Q: What surface of the target, vertebrate alpha/beta-tubulin-N-acetyltransferase 9, does this nanobody cover? Both chains are numbered sequentially, with no antibody scheme.

Target: MRLNQNTLLLGKKVVLVPYTSEHVPRYHEWMKSEELQRLTASEPLTLEQEYAMQRSWREDADKCTFIVLDAEKWQAQPGTTEESCMVGDVNLFLTDLEDPTLGEIEVMIAEPSCRGKGLGTEAVLAMLSYGGDPQTDSE

Starting binder: QWQLVESGGGLVQAGGSLRLSCTASGFAISRVTTGWYRQTAGNEREWVAFIYSSGSTDYADSVKGRFTISRDNAKNTVYLQMNSLKPEDTAVYYCAAFRSRRRNVSWGQGTPVTVSS

In silico complex, binder last:
């Protein structure tokens, strides 16, 4: 969804930034993990297919994707890259285009050291504030 | 269940044209990214072209200007018009749909295209 391409969302522990091609190499490295593939019901993709998936999520009207950054790392130093702060993603999928308030929210915290710290909950809450009141199905 | 069925492949002389079709069932092609990949023996599938839910299109550099992707939403069908074909276009062509919910790609069974010199 191109609607969010210039949007930054602030949570207490997270910063949500639009998913762009600059994030794809790190995202692809996450998704080589068989554990993450099982947890997200994903198939392994080639790097080219990962770039294609990113384009699909950006261009399709029924998808809104943010990359989840660790807020502490992101704010710690000027010049810190988004790639170095990436911990996961959060997606809003509109399942009924006739009712744009109906959708699913899915979150993945890909960095093992970042799980169990409430970052996923923070990402969902920030997304809900952005999208109004879509239906949620967080993990 | 999402299904994709390709047709229109075959043998064609270099410089010739071919039109591939991909008919979808179980979902509306207007709601997702659909497109074409191709594969030669011993290689990974190579991206060829996409049509997005918006109707915008993208092409691989190797086919830009020669291939045109289009769709007919009423027939739930995606097309690939292939012009000025070269022997290096010889491959099995796969229709693909990028599913909206997860990082899943639905594939057709493939339609072989052979371009003779």
């Amino acid at each position: 969804m191109r609607l969010n391409q210039n949007t930054l969302l602030l949570g207490k522990k997270v910063v949500l930034v639009p998913y762009t091609s600059e994030h794809v190499p790190r995202y692809h490295e996450w998704m080589k993990s068989e554990e993450l593939q099982r947890l997200t019901a994903s198939e392994p993709l080639t790097l080219e297919q990962e770039y294609a998936m990113q384009r699909s999520w950006r261009e399709d009207a029924d998808k809104c994707t943010f990359i989840v950054l660790d807020a502490e790392k992101w704010q710690a130093q000027p010049g810190t890259t988004e790639e170095s702060c990436m911990v996961g993603d959060v997606n809003l999928f509109l399942t009924d285009l006739e009712d744009p308030t109906l959708g699913e929210i899915e979150v993945m915290i890909a960095e093992p050291s970042c799980r169990g710290k409430g970052l996923g909950t923070e990402a969902v809450l920030a997304m809900l504030s952005y999208g109004g009141d879509p239906q949620t199905d967080s993990e | 269940q999402w299904q994709l069925v390709e047709s229109g492949g075959g043998l064609v002389q270099a410089g010739g044209s071919l039109r591939l079709s991909c008919t979808a069932s179980g979902f509306a092609i207007s709601r997702v990214t659909t497109g074409w990949y191709r594969q030669t023996a011993g290689n990974e599938r190579e991206w060829v072209a996409f049509i997005y839910s918006s109707g915008s299109t993208d092409y691989a550099d190797s086919v830009k200007g020669r291939f045109t992707i289009s769709r007919d939403n009423a027939k739930n069908t995606v097309y690939l018009q292939m012009n000025s074909l070269k022997p290096e276009d010889t491959a099995v062509y796969y229709c693909a749909a990028f599913r909206s919910r997860r990082r899943n790609v639905s594939w057709g069974q493939g339609t072989p295209v052979t371009v003779s010199s």

A: It covers the target helix from E48 to E59, neighbouring helix and loop residues, and a strand patch bearing F93, E104 and E106. Acidic side chains mix with hydrophobic ones such as M31, M53 and W57. All structures and outcomes here are computed, not measured. Each step is built on and compared with the reference, the best design so far.

Q: If R101W is made in the binder's CDR3, does binding suffer?

A: No, it is predicted to hold steady. R101 lies against target F93 and forms salt bridges with E104 and E106. In a different pose, tryptophan keeps F93, adds target W57 and K63, and hydrogen-bonds to N91, which may offset the lost charge pairing. The reference keeps R101.

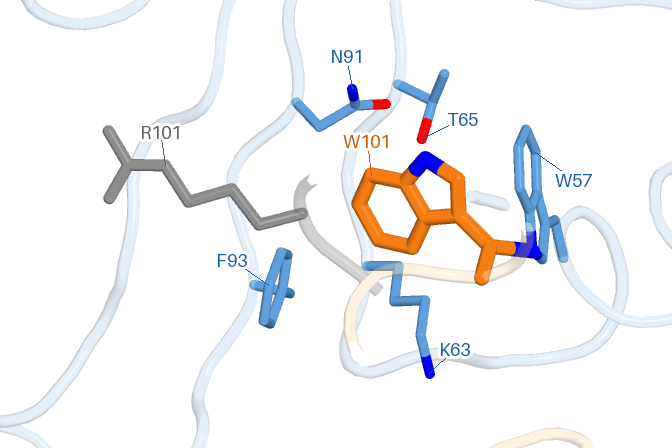
R101W, with the old binder laid onto the new pose, shows the old side chain in gray, the new in orange, and target W57, K63, N91 and F93 in blue. Here and below, any dashes link polar atoms that lie close in one sampled model; a bond that most other predictions lack is treated as absent in the text.

Q: With R103Y, also in CDR3, does the binder hold on more firmly?

A: No, less firmly, by prediction. R103 rests against target Y27, M31, L45, M53 and W57 and forms a salt bridge with E50. Tyrosine keeps some of that packing and hydrogen-bonds to E50, probably a poor exchange for a positive charge.

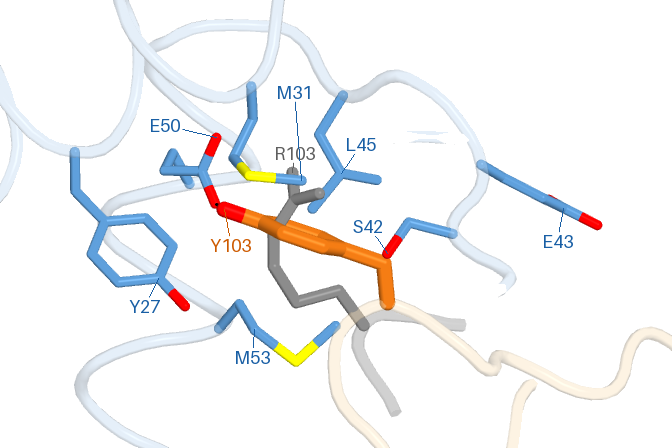
R103Y is shown with target M31, S42, E43, L45 and E50.

Q: Does pairing F98L with R103W enhance affinity?

A: No, predicted affinity is greatly diminished. F98 in CDR3 normally covers target A52 and M53, and tryptophan at 103 cannot supply arginine's charge. The variant has no reliable pose, so the blame cannot be divided.

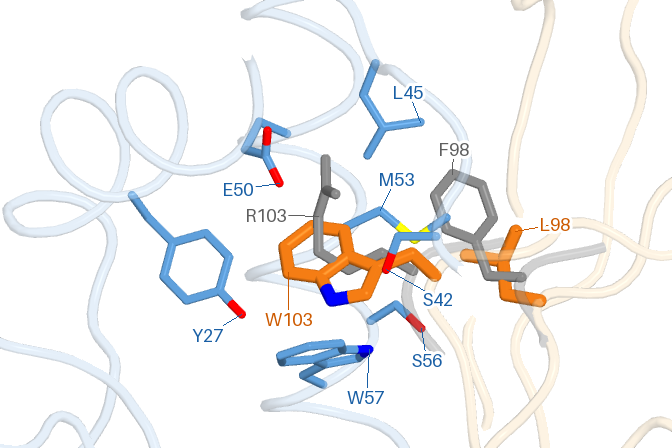
F98L and R103W appear with target Y27, L45, E50, M53 and W57.

Q: Does R103V impair binding?

A: Yes, modelled binding is severely impaired, and the binder cannot be placed with confidence. Short, uncharged valine presumably neither spans the target's hydrophobic patch nor pairs with its E50.

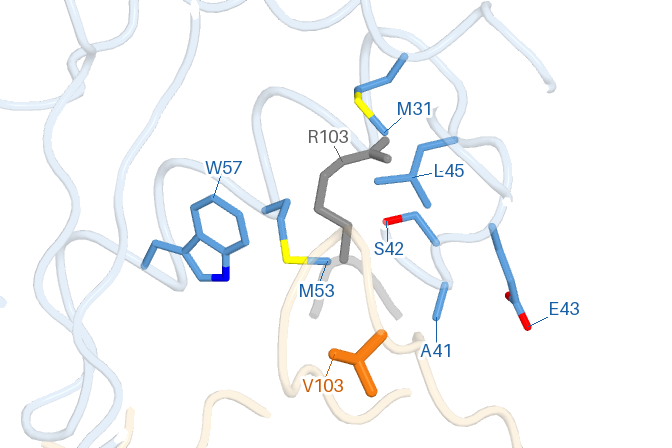
R103V, laid onto the earlier pose, is shown with target M31, L45, M53 and W57.

Q: If R101W comes with V105H, does binding suffer?

A: Yes, it is predicted to suffer badly. V105 in CDR3 only grazes target E43, L45 and M53. Since R101W alone is tolerated, suspicion falls on the larger, more polar histidine, at least in this pairing, but no dependable pose shows why.

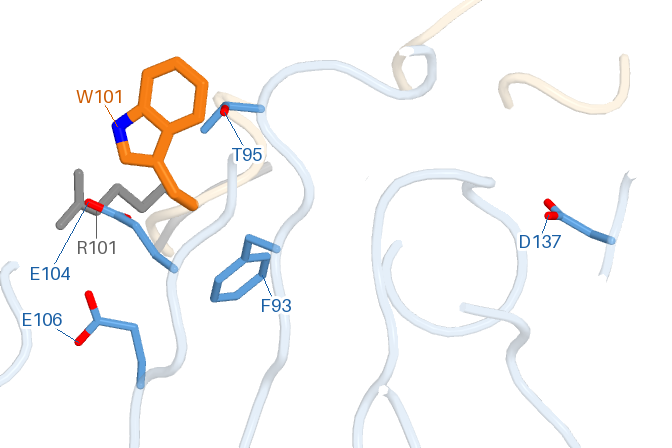
R101W is shown with target F93, E104 and E106.

Q: Do T33I in CDR1 and S100T in CDR3 give a firmer hold?

A: No, the computed hold is about the same. Isoleucine gives up T33's hydrogen bond to target S56 but touches A52 and M53 as well as S56. Binder position 100 leaves target K63 for M53 and a backbone hydrogen bond to W57. Gains and losses may cancel, and neither substitution is kept.

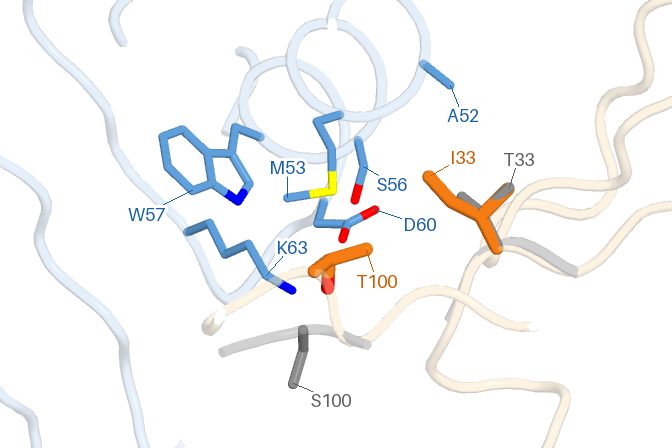
T33I and S100T appear with target A52, M53, S56, W57 and K63, with the old binder laid onto the new pose.

Q: Does S53R in CDR2 enhance affinity?

A: No, expected affinity falls sharply. Binder S53 sits at the edge of target E59, D60 and A61. Those acids might seem to suit arginine, so lack of room is a plausible cause, though the pose is too uncertain to tell.

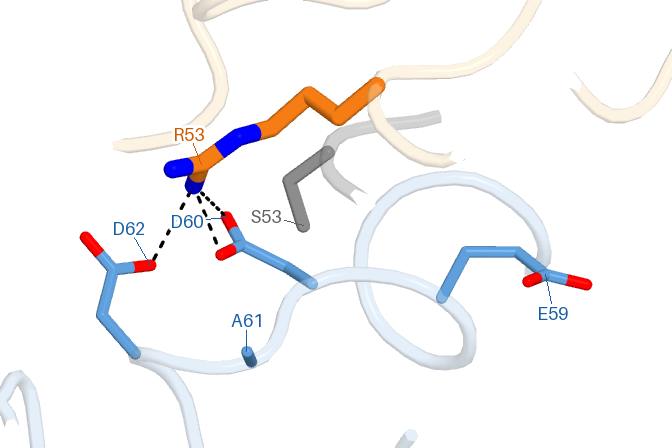
S53R is shown beside target E59, D60, A61 and D62.

Q: Do S100D and N104S, both in CDR3, impair binding?

A: No, they improve predicted binding, and this becomes the reference. Binder D100 trades contact with target K63 for a hydrogen bond to S56 and packing against W57, despite the like charge of D60 nearby. Binder position 104 swaps a hydrogen bond to target A41's backbone for contact with E43. Either substitution could be responsible.

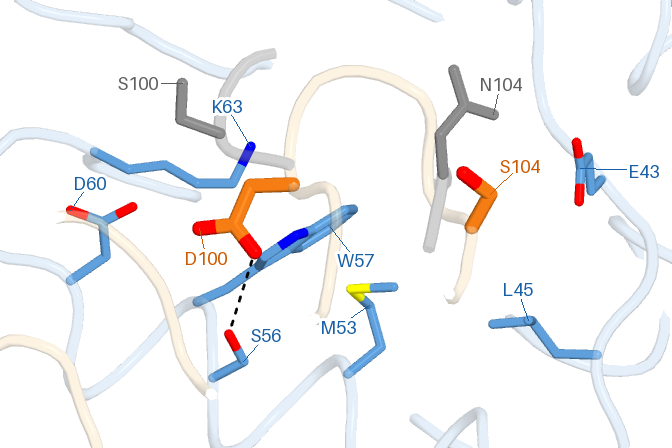
S100D and N104S appear with target E43, S56, W57, D60 and K63.

Q: If S53R is made on this new reference, does binding suffer?

A: Yes, heavily again in the prediction. Serine's light contact with target E59 to A61 gives way to no trustworthy pose, suggesting that arginine fits poorly here with either version of CDR3.

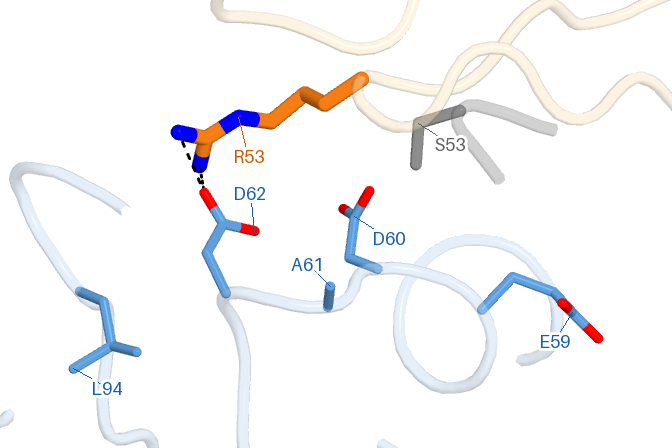
S53R is shown with target E59, D60, A61, D62 and L94.

Q: With R31S in CDR1 and F98L, is the hold firmer?

A: No, the modelled hold is weaker. Serine loses R31's salt bridge to target D62, while leucine still reaches target A52 and M53. Binder Y52 also loses its hydrogen bond to target R55. The missing salt bridge is a likely contributor, but leucine's smaller surface may matter too.

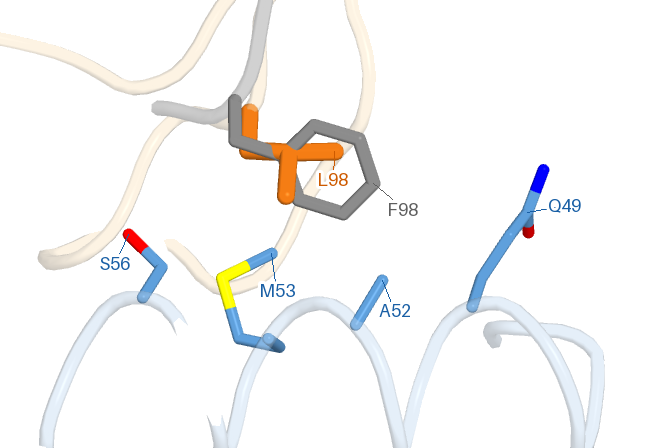
F98L is shown against target Q49, A52, M53 and S56.

Q: Does the R103A variant show enhanced affinity?

A: No, computed affinity is far lower, with no convincing pose. Alanine removes both the long chain lying against target M31, S42 and W57 and the charge that meets E50, which probably explains the loss.

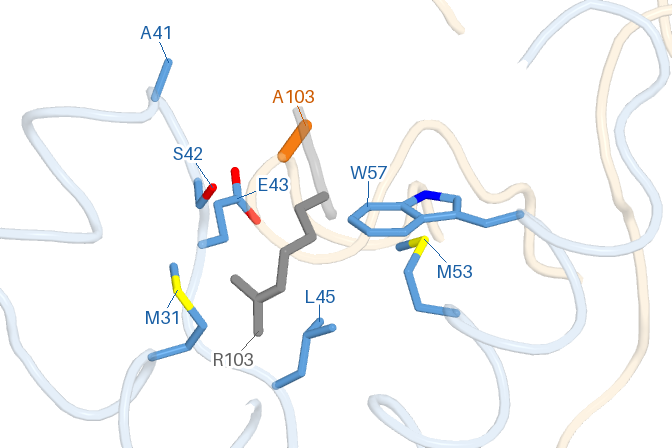
R103A, laid onto the earlier pose, appears with target M31, S42, L45 and W57.

Q: Does T33I alone impair binding?

A: Yes, predicted binding is impaired. Isoleucine adds contact with target A52 but cannot hydrogen-bond to S56, and binder Y52 loses its hydrogen bond to target R55 and its packing against E59. T33I is tolerated alongside S100T in the starting design, so its cost may depend on its neighbours.

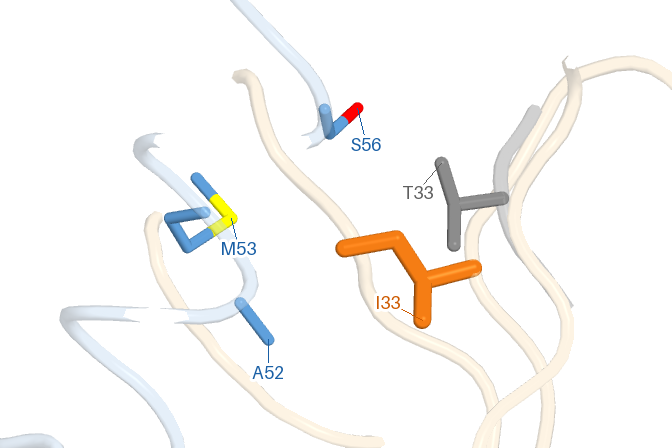
T33I is shown with target A52, M53 and S56.

Q: If Y52R is made in CDR2, does binding suffer?

A: Yes, it is expected to suffer greatly. Y52 lies across target R55, S56 and E59 and hydrogen-bonds to R55. The variant's placement is uncertain, but arginine would remove the ring and might repel target R55.

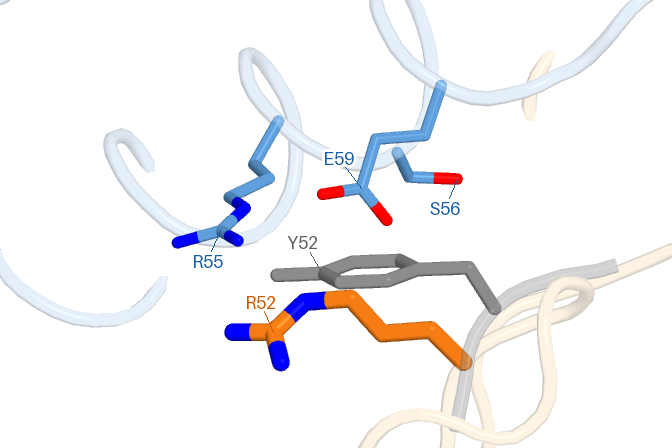
Y52R is shown with target R55, S56 and E59.

Q: With S56R in the binder's CDR2, does it hold on more firmly?

A: Yes, more firmly by prediction, making this the reference. Serine scarcely reaches target E59, whereas arginine forms a salt bridge with it, apparently outweighing the nearby positive charge of target R2. Binder D100 also gains contacts with target S56, W57 and D60.

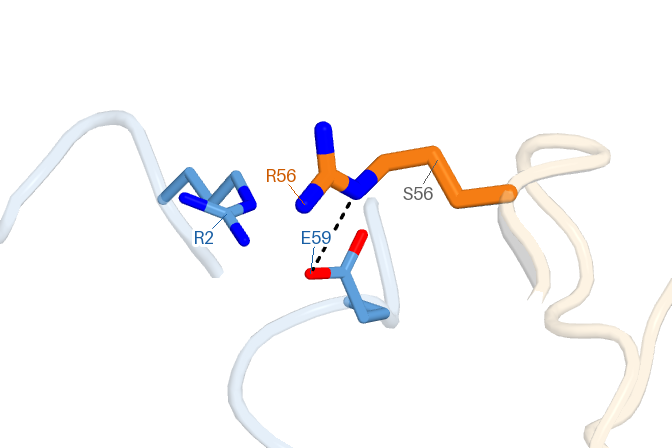
Binder S56R is shown with target R2 and E59.

Q: Does R103K enhance affinity?

A: No, modelled affinity is greatly diminished. Lysine keeps target S42 and W57 and hydrogen-bonds to Y27, but loses M31, L45, the hydrogen bonds to E43's backbone and the E50 salt bridge. Binder D100 loses contacts too. Charge alone seems insufficient without arginine's reach and its flat, hydrogen-bonding guanidinium group.

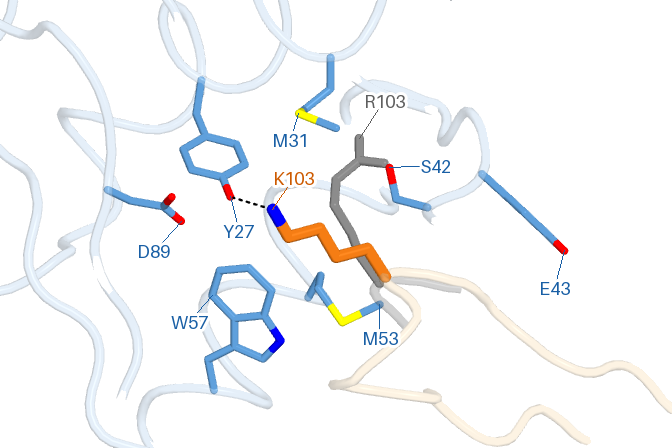
R103K appears with target Y27, M31, S42, E43 and W57.

Q: Do F50M in CDR2 and R102T in CDR3 impair binding?

A: No, computed binding improves, and both join the reference. Methionine touches target A52 as phenylalanine does, while threonine gives up R102's hydrogen bond to target A41's backbone. Those contacts do not explain the gain, though new packing of binder W47 against target E48 and binder S54 against target E59 may contribute.

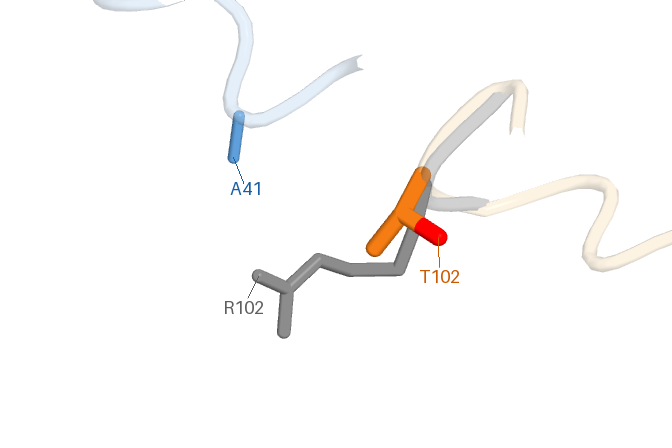
R102T is shown near target A41.

Q: If R31S and R56S are made together, does binding suffer?

A: Yes, predicted binding suffers. The serines lose the salt bridges to target D62 and E59, and the one between binder D58 and target R55 also goes. This fits the earlier benefit of S56R, although R31's own share remains unresolved. Both arginines stay.

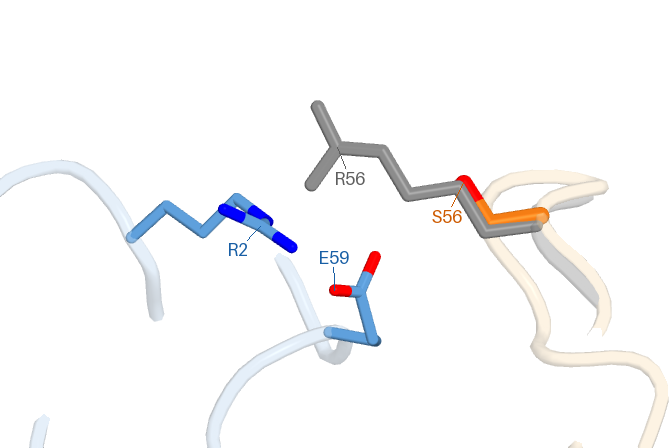
Binder R56S is shown with target R2 and E59.

Q: Which design ranks best overall?

A: The one carrying F50M, S56R, S100D, R102T and N104S. It is predicted to bind far better than the start, with a confidently modelled interface.

Its sequence: QWQLVESGGGLVQAGGSLRLSCTASGFAISRVTTGWYRQTAGNEREWVAMIYSSGRTDYADSVKGRFTISRDNAKNTVYLQMNSLKPEDTAVYYCAAFRDRTRSVSWGQGTPVTVSS

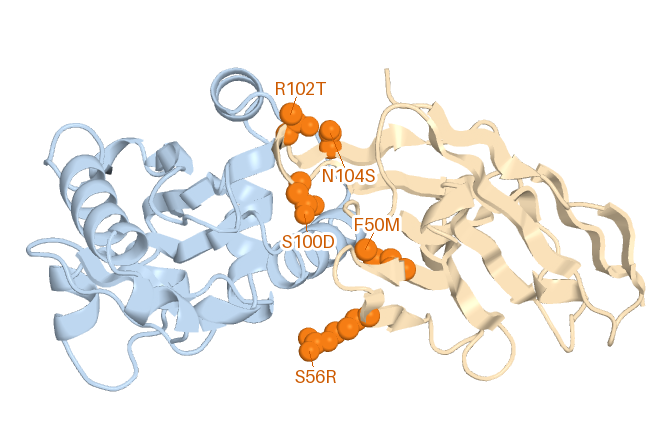
The whole final complex shows the target in pale blue and the binder in pale orange, with side chains that differ from the start as orange spheres.

Q: What does this target want from a binder?

A: The predictions most clearly favor arginine at binder position 103, lying along target M31, L45 and W57 while engaging E50 and the backbone of E43. Along the target helix, they favor Y52 against target R55, a hydrogen-bonding T33 at target S56, and hydrophobic F98 and M50 over target A52, with framework Y37 and W47 meeting target E48. D100 with S104, and M50 with T102, are supported only as pairs.

Around that core, the favored design sets binder R56 against target E59, R31 against target D62, and R101 against target E104 and E106, although tryptophan at 101 ranks comparably in the starting design. An acidic target does not welcome arginine everywhere, however. The predictions argue against it at binder positions 52 and 53, against combining V105H with R101W, and against every replacement tried for R103, even lysine.